A binder at this site on the RmlD-like substrate binding domain-containing protein from Prymnesiophyceae faced a mixed chemical problem. The surface combined an exposed strand edge, a helix bearing both nonpolar and charged side chains, and loops rich in polar groups.

Target sequence: MQGEREVLAADPTALVIRTNVVYGPEAVGKNFVYQLMRKLRAGEKMNCPSDQVNTPTYNRDLAEATKLLAERKAAGVFNVSGDELLGRYDFGLELAKAFNELIPDAPKLDTSLIASIATSNSGQAALRPLASGLKSEKLRAALPGWKPRTVREALTDWVTNPTGKALGD

Starting minibinder, 70 residues: MKKKEVVVFQKPNGIVIKEPKDNEVFIPFDENFFKELGLPINRVIVEADEDGDDAIYDLIITPLKKSELQ

Modelled complex:
């Protein structure tokens, strides 16, 4: 919060886009989706916190909303994120289930390898306001009718319009 | 949570935000969008725990003045 106010105090015409948990197609393949796919395909258990929630953000939606706001010369802070409040465990389950349905010819990802853990060894994260996700009321007012994709819609878009490092292999 | 400014790399098909822990975020911006509007993403500030797993990204877009658009 303070960083955003300092930027706008210095330049009130600035557009500040606040987001979290960005996923989607990329060249190197390091975001959570790629990590999940690699772990599950290796038969490895993936430990996912379940008590630390946020609103995962599809990178193509992030780019689109940012472009639309910039074209309209919007200024100030806008929260741009997904609308689904999900912990990493639930996010991982959603991704794996969607992948199995969307690419039935690929080896099925074993969702039992996605393990729910508490964030007790990082308890500070469980107490953050971000656990409630980002609120997008200002964004909805600025971009009437624009909505982010759900996780399933995002993965559908990704699979049908592949860019970056392959997801399915 | 700690705030830090991170490195942004502009590419023809978007921007890459690199973090010290070998984490990387890609945002697929249209190259022509930035050229036509003069709205580069100049700075990124990250608020993250020690592991960076739930980082908040503030993408700071400041319009370039005409003299800066060269």
């Amino acid at each position: 919060m303070q960083g955003e106010r300092e930027v706008l105090a210095a330049d009130p015409t600035a557009l500040v886009i606040r987001t979290n948990v960005v996923y989607g197609p990329e060249a190197v393949g390091k975001n959570f989706v790629y990590q999940l796919m690699r772990k599950l395909r290796a038969g490895e258990k993936m430990n996912c916190p379940s008590d630390q929630v946020n609103t995962p953000t599809y990178n193509r939606d992030l780019a689109e909303a940012t472009k639309l706001l910039a074209e309209r010369k919007a200024a100030g802070v806008f929260n741009v994120s997904g609308d689904e409040l999900l912990g990493r465990y639930d996010f991982g389950l959603e991704l794996a289930k969607a992948f199995n349905e969307l690419i039935p010819d690929a080896p099925k990802l074993d969702t039992s390898l996605i393990a729910s853990i508490a964030t007790s060894n990082s308890g500070q994260a469980a107490l953050r306001p971000l656990a409630s996700g980002l609120k997008s009321e200002k964004l909805r007012a600025a971009l009437p009718g624009w909505k982010p994709r759900t996780v399933r819609e995002a993965l559908t878009d990704w699979v049908t319009n592949p860019t970056g490092k392959a997801l399915g292999d | 949570m700690k705030k830090k400014e991170v490195v942004v790399f502009q590419k023809p098909n978007g921007i890459v935000i690199k973090e010290p822990k070998d984490n990387e975020v890609f945002i697929p911006f249209d190259e022509n969008f930035f050229k036509e509007l003069g709205l580069p993403i100049n700075r990124v500030i990250v608020e993250a725990d020690e592991d960076g797993d739930d980082a908040i990204y503030d993408l700071i877009i400041t319009p370039l003045k005409k003299s800066e658009l060269q």

All structures and outcomes were computed, and none was checked by experiment. In the starting model, the binder's fourth strand paired with target Leu15, Ile17 and Thr19, while its loop from Ile27 to Phe29 lay against the target helix around Ala63. Each step was made on the best design so far and compared with it.

## Step 1: E24I+F26Y+I56P

Binder Glu24 touched target Val28 near the like-charged Glu26, Phe26 contacted target Glu26 and Asn59, and Ile56 rested on target Arg18 and Leu130. The variant was predicted to bind far less strongly than the start and was dropped. Ile24 and Tyr26 largely preserved the loop contacts, but Pro56 only grazed the target. Proline may have distorted the pairing strand, although its effect was not isolated.

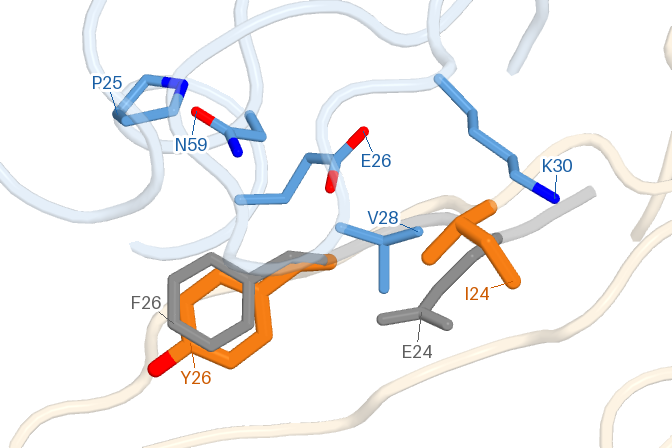
F26Y and E24I, with old side chains in gray, new ones in orange, and target residues including Glu26, Val28, Lys30 and Asn59 in blue. Each close-up shows one of several predicted models, with close polar atoms joined by dashes; only those that persist from model to model count as bonds in the text.

## Step 2: F29A

Binder loop residue Phe29 lay against target Ala63 and Thr66. Our model suggested that F29A severely hindered recognition, and it was discarded. No reliable bound arrangement emerged, probably because a methyl group could not cover the helix surface as the ring had.

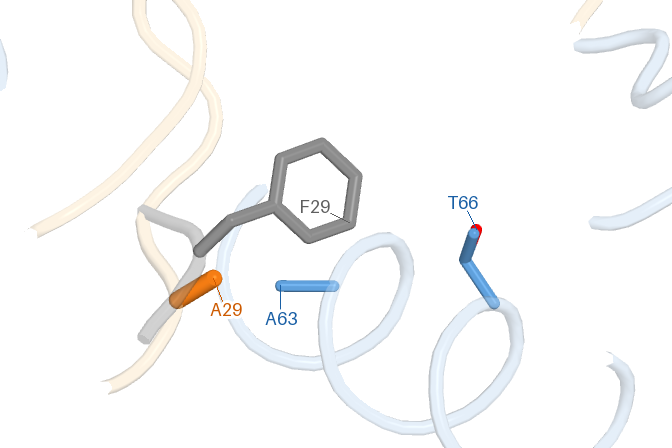
F29A beside target Ala63 and Thr66.

## Step 3: P28K

Binder Pro28, in the same loop, touched target Asn59, Arg60 and Ala63. P28K greatly weakened predicted binding and was not kept. The binder could not be placed with confidence. Lysine may have loosened the loop or brought an unwelcome positive charge near target Arg60.

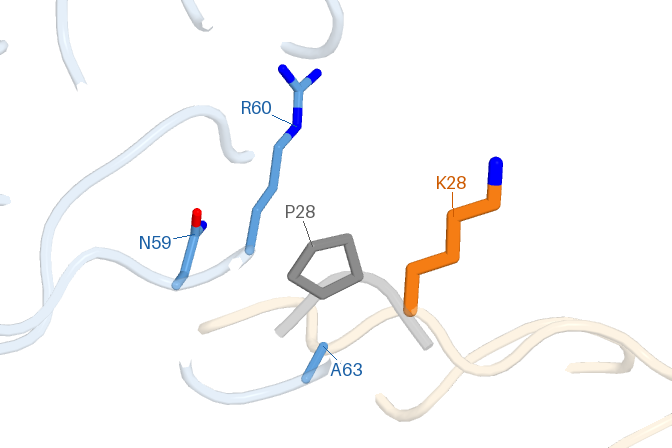
P28K beside target Asn59, Arg60 and Ala63.

## Step 4: I56L

Ile56, on the binder's pairing strand, contacted target Arg18 and Leu130. The variant was expected to bind about as strongly as the start, so isoleucine stayed. Leu56 retained the Arg18 contact but not the one with Leu130, suggesting some latitude in the shape of this aliphatic side chain.

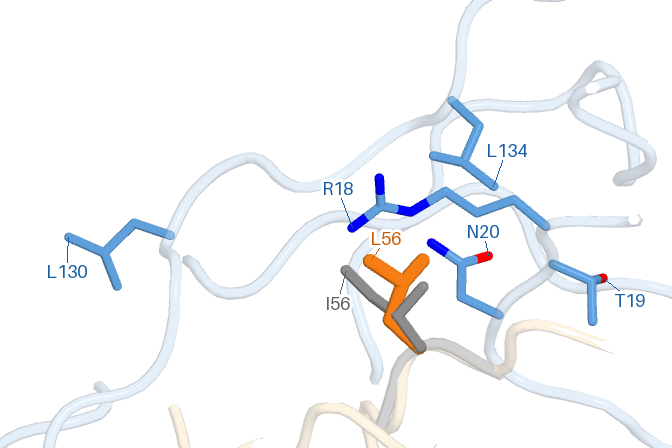
I56L with target Arg18, Thr19 and Leu130.

## Step 5: L59A

Binder Leu59 both rested on target Ile17 and shared a backbone hydrogen bond with it. Modelling indicated that L59A sharply impaired recognition, and it was rejected. No dependable complex was obtained. Since alanine can form the same backbone bond, lost nonpolar bulk was the likely cause.

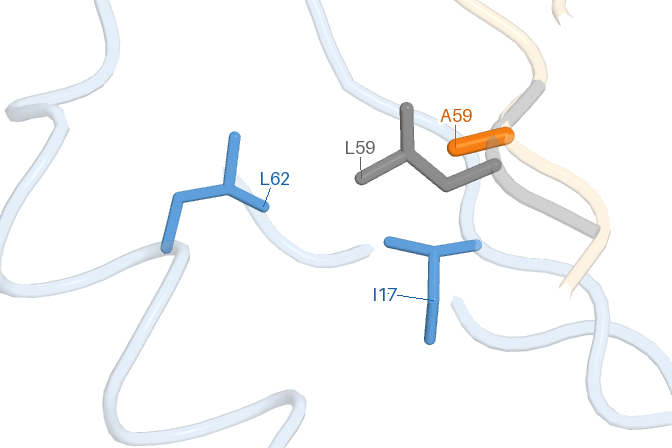
L59A with target Ile17 and Leu62.

## Step 6: I27Y

Binder loop residue Ile27 sat against target Leu62 and Ala63. I27Y improved predicted binding and was carried forward. The binder shifted, with Tyr27 lying against target Val28, Lys30 and Asn31, Pro28 reaching target Val22, and Phe29 reaching target Leu62. The new fit apparently outweighed the loss of binder Asp22's salt bridge to target Lys30.

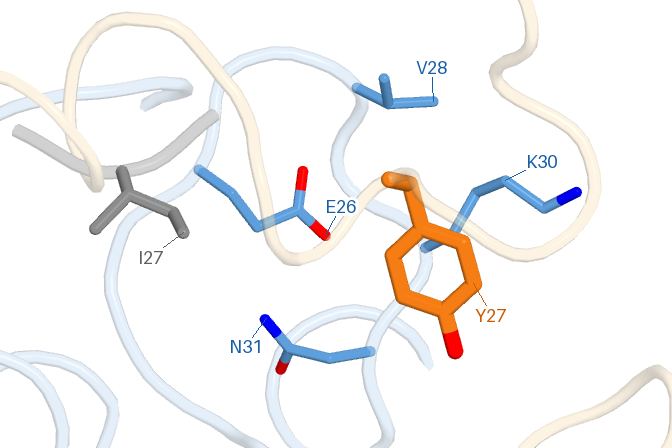
I27Y near target Val28, Lys30 and Asn31, with the old binder overlaid on the new pose.

## Step 7: F33W+L39V+A55P

Binder Phe33 touched target Leu62 and Ala63, Leu39 touched target Lys67 and Ala70, and Ala55 skimmed target Thr19 to Val21. The variant was predicted to bind far less strongly than the best design so far and was dropped. Its placement was uncertain. Crowding by tryptophan, valine's shorter reach or proline's rigidity could each have contributed.

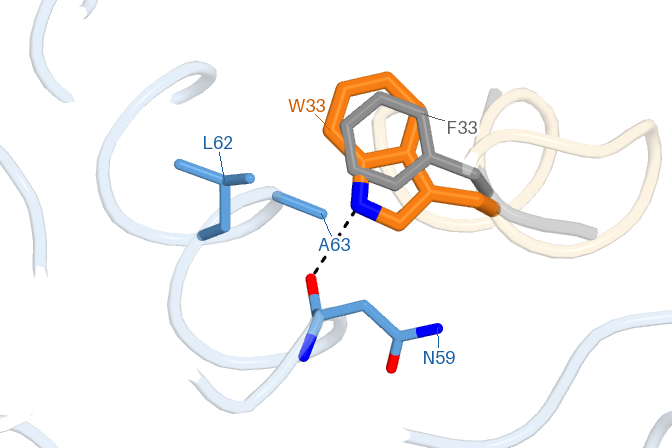
F33W with target Asn59, Leu62 and Ala63.

## Step 8: I41G

Ile41, on the binder's third strand, had no consistent contact with the target. Our model suggested that I41G enhanced recognition, and the swap was kept. Gly41 made no consistent contact either, so the contacts did not explain the gain.

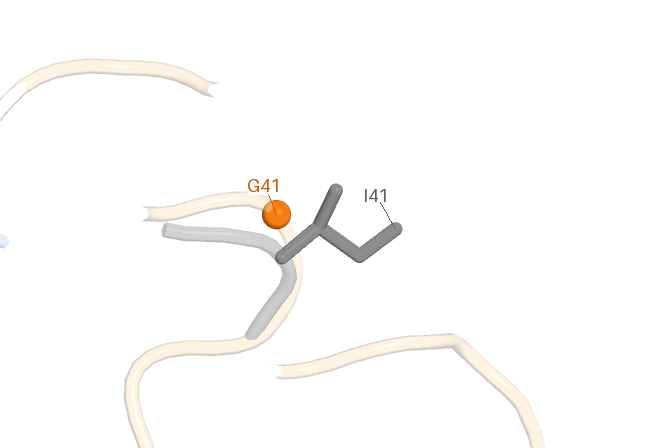
I41G, with no target residue near enough to be drawn.

## Step 9: D53W

Binder loop residue Asp53 hydrogen-bonded to target Gln35 and, through its backbone, to target Arg88. D53W greatly weakened computed binding and was rejected. The model found no convincing placement. A bulky indole probably suited this polar spot much less than a carboxylate did.

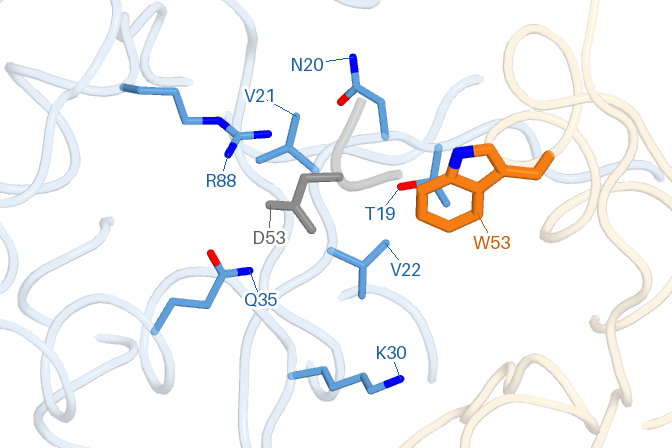
D53W overlaid on the earlier pose, near target Lys30, Gln35 and Arg88.

## Step 10: I61L

Binder Ile61 paired backbone to backbone with target Leu15 and also leaned against it. The variant was predicted to bind about as strongly as the best design so far, which stayed unchanged. Leu61 kept both interactions and added target Thr66, so either isomer appeared adequate.

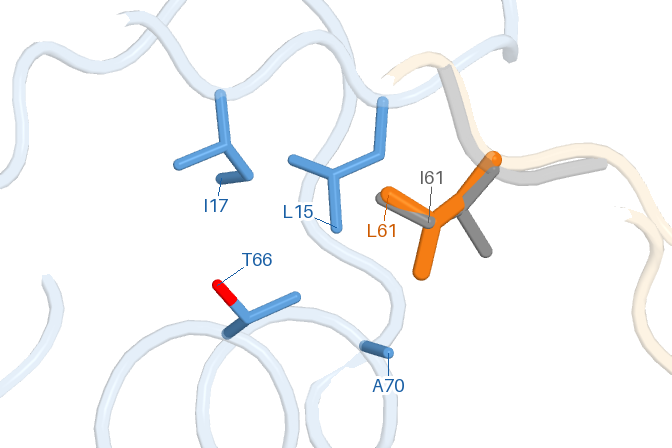
I61L with target Leu15, Ile17 and Thr66.

## Step 11: L37W

Leu37, in the binder's helix, contacted target Ala63, Thr66 and Lys67. In the model, L37W strongly hindered recognition, and it was discarded. Trp37 lost the Ala63 contact, and binder Asp49 and Glu50 lost salt bridges to target Arg128. The large ring may have displaced the binder enough to disturb distant contacts.

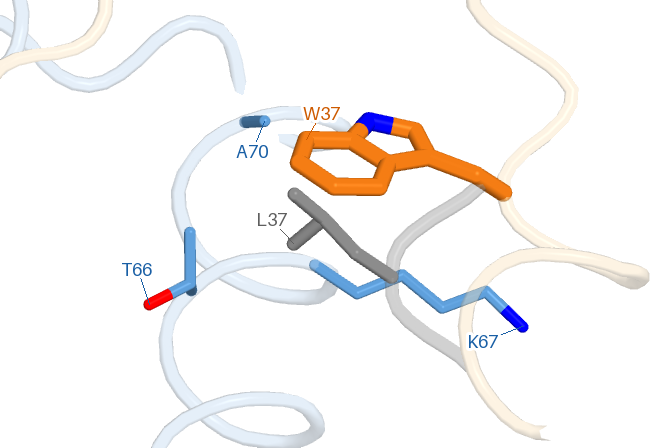
L37W near target Thr66, Lys67 and Ala70, with the old binder overlaid on the new pose.

## Step 12: D54E

Binder loop residue Asp54 formed a salt bridge with target Arg88 and held target Arg128 through packing and a backbone hydrogen bond. D54E had essentially no effect on predicted binding and was not adopted. Glu54 only brushed the target, and binder Asp49 and Glu50 again lost their salt bridges. The contacts did not explain this tolerance, but it suggested that those bridges were dispensable.

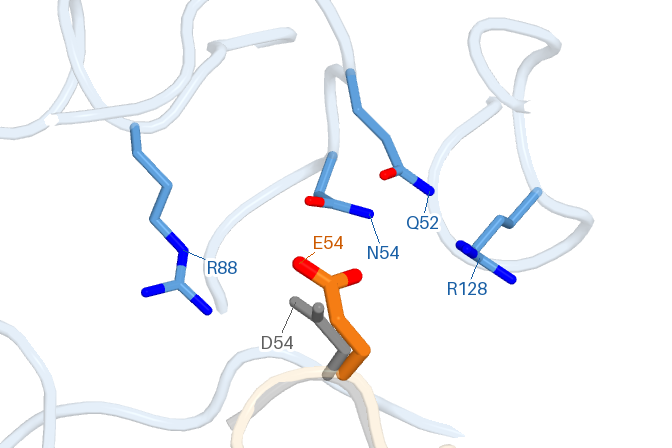
D54E with target Gln52, Arg88 and Arg128.

## Step 13: Y27S+D30V+E50F

Binder Tyr27 lay on target Val28, Lys30 and Asn31. Asp30 hydrogen-bonded to the backbone of target Ala27, and Glu50 paired with target Arg128. The variant was expected to bind far less strongly than the best design so far and was dropped. No reliable complex emerged. Ring packing, a hydrogen bond and a charge pair were presumably lost together, so no single swap could be blamed.

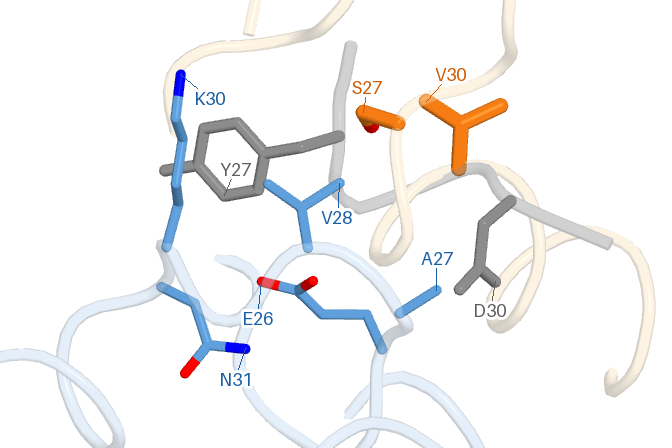
Y27S and D30V overlaid on the earlier pose, near target Glu26, Ala27, Val28 and Lys30.

## Step 14: L59N

Binder Leu59 still shared its backbone hydrogen bond with target Ile17. Our model suggested that L59N severely hindered recognition, and leucine stayed. The bound position was again unresolved. Asparagine is close to leucine in size but polar, so this result and L59A together implied a need for both bulk and hydrophobicity.

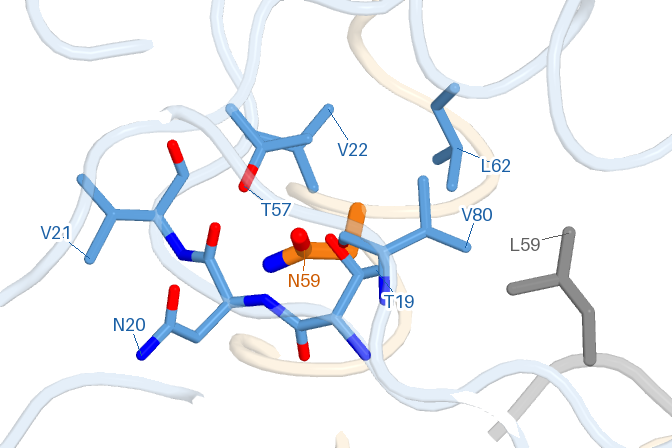
L59N overlaid on the earlier pose, with target Thr19, Val22 and Leu62.

## Step 15: F26M+E36L+D53E

Binder Phe26 by now had no lasting target contact, Glu36 made a backbone hydrogen bond to target Lys67, and Asp53 bonded to target Gln35 and Arg88. The swaps improved predicted binding, and all were carried forward. Met26 made no lasting contact, while Leu36 settled against target Arg60 and Ala63. Glu53 kept both hydrogen bonds, touched target Phe32 and formed a salt bridge with Arg88. Added nonpolar packing and the longer acid's reach were both plausible causes.

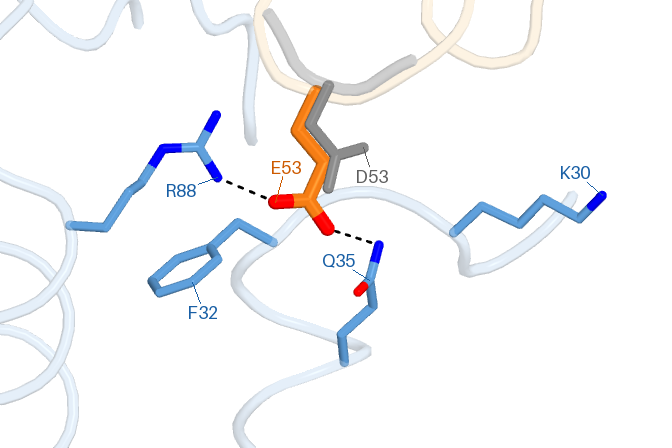
D53E with target Phe32, Gln35 and Arg88.

## Step 16: L36M

Binder helix residue Leu36 rested on target Arg60 and Ala63. The variant was computed to bind about as strongly as the best design so far and was not kept. Met36 covered the same residues, suggesting that either nonpolar chain could serve.

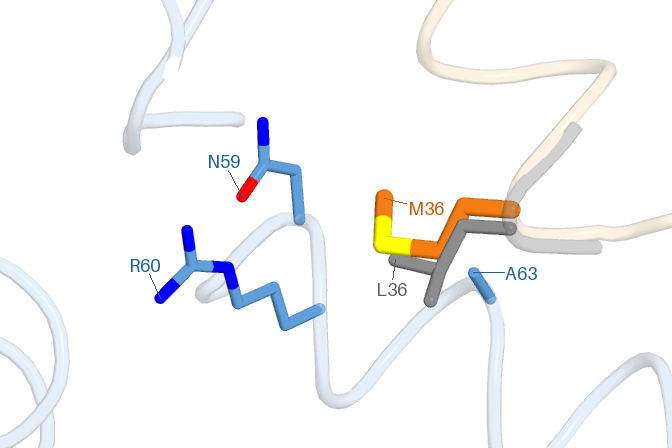
L36M with target Asn59, Arg60 and Ala63.

## Step 17: Y27N

Binder Tyr27 contacted target Val28, Lys30 and Asn31. Modelling indicated that Y27N left recognition about the same, so tyrosine stayed. Asn27 still touched target Lys30 and gained a hydrogen bond to target Glu26, which may have compensated for the missing ring.

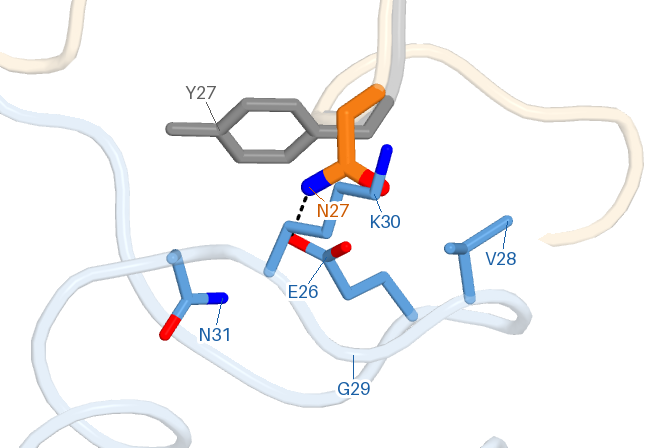
Y27N with target Glu26, Val28, Lys30 and Asn31.

## Step 18: N32D+V46I+A48S

Asn32 in the binder's helix and Val46 in its third strand lacked stable target contacts, and Ala48 grazed target Met1. The swaps greatly weakened predicted binding and were rejected. Asp32 touched target Thr163, Ile46 and Ser48 made no stable contact, and binder Tyr57 lost its packing against target Thr19. These modest changes did not readily explain so large a loss.

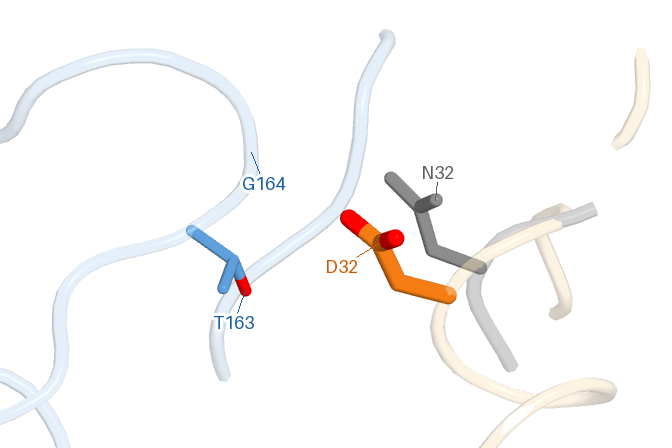
N32D with target Thr163 and Gly164.

## Step 19: E53D+A55P+D58Y

Binder Glu53 engaged target Phe32, Gln35 and Arg88, while Ala55 only skimmed the surface. Asp58 touched target Met1, Glu4 and Val16 and formed a salt bridge with target Arg18. The variant was predicted to bind less strongly than the best design so far and was dropped. Asp53 disengaged, Pro55 remained marginal, and Tyr58 traded the salt bridge for packing and a hydrogen bond to target Gln2. Lost charge pairs may have mattered. Aspartate had made contacts at position 53 earlier, so the accompanying swaps may have helped dislodge it.

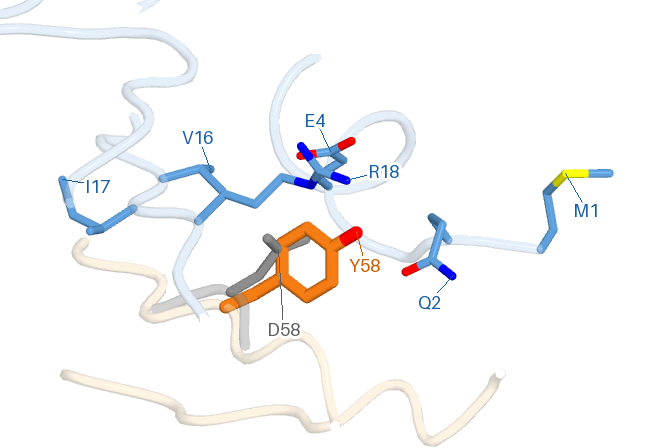
D58Y with target Gln2, Glu4, Val16 and Arg18.

## The resulting design and the target's preferences

The best design overall carried F26M+I27Y+E36L+I41G+D53E. It was predicted to bind far better than the start, with a confidently modelled interface.

Final sequence: MKKKEVVVFQKPNGIVIKEPKDNEVMYPFDENFFKLLGLPGNRVIVEADEDGEDAIYDLIITPLKKSELQ

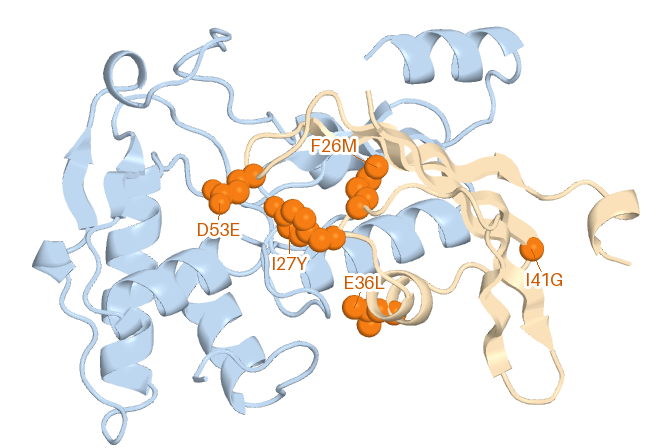
The whole final complex, with the target in pale blue, the binder in pale orange and side chains that differ from the start as orange spheres.

The predictions favored a binder strand paired through Tyr57, Leu59 and Ile61 with target Thr19, Ile17 and Leu15. Binder position 59 appeared to need a sizeable hydrophobic side chain, while positions 56 and 61 accepted leucine or isoleucine. Against the target helix, the favored design presented a nonpolar face of Phe29, Phe33, Leu37, Leu39 and leucine or methionine at 36, with Pro28 in the adjoining loop.

Near the target loops, the predictions favored tyrosine or asparagine at binder position 27 and an acid at 53 facing target Gln35 and Arg88, although glutamate's advantage over aspartate was never isolated. Glycine at 41 was also favored, for reasons the contacts did not reveal. The predictions argued against alanine at 29 or 59, asparagine at 59, lysine at 28, and tryptophan at 37 or 53. Proline at 55 or 56 also warranted caution, though it was tried only alongside other swaps.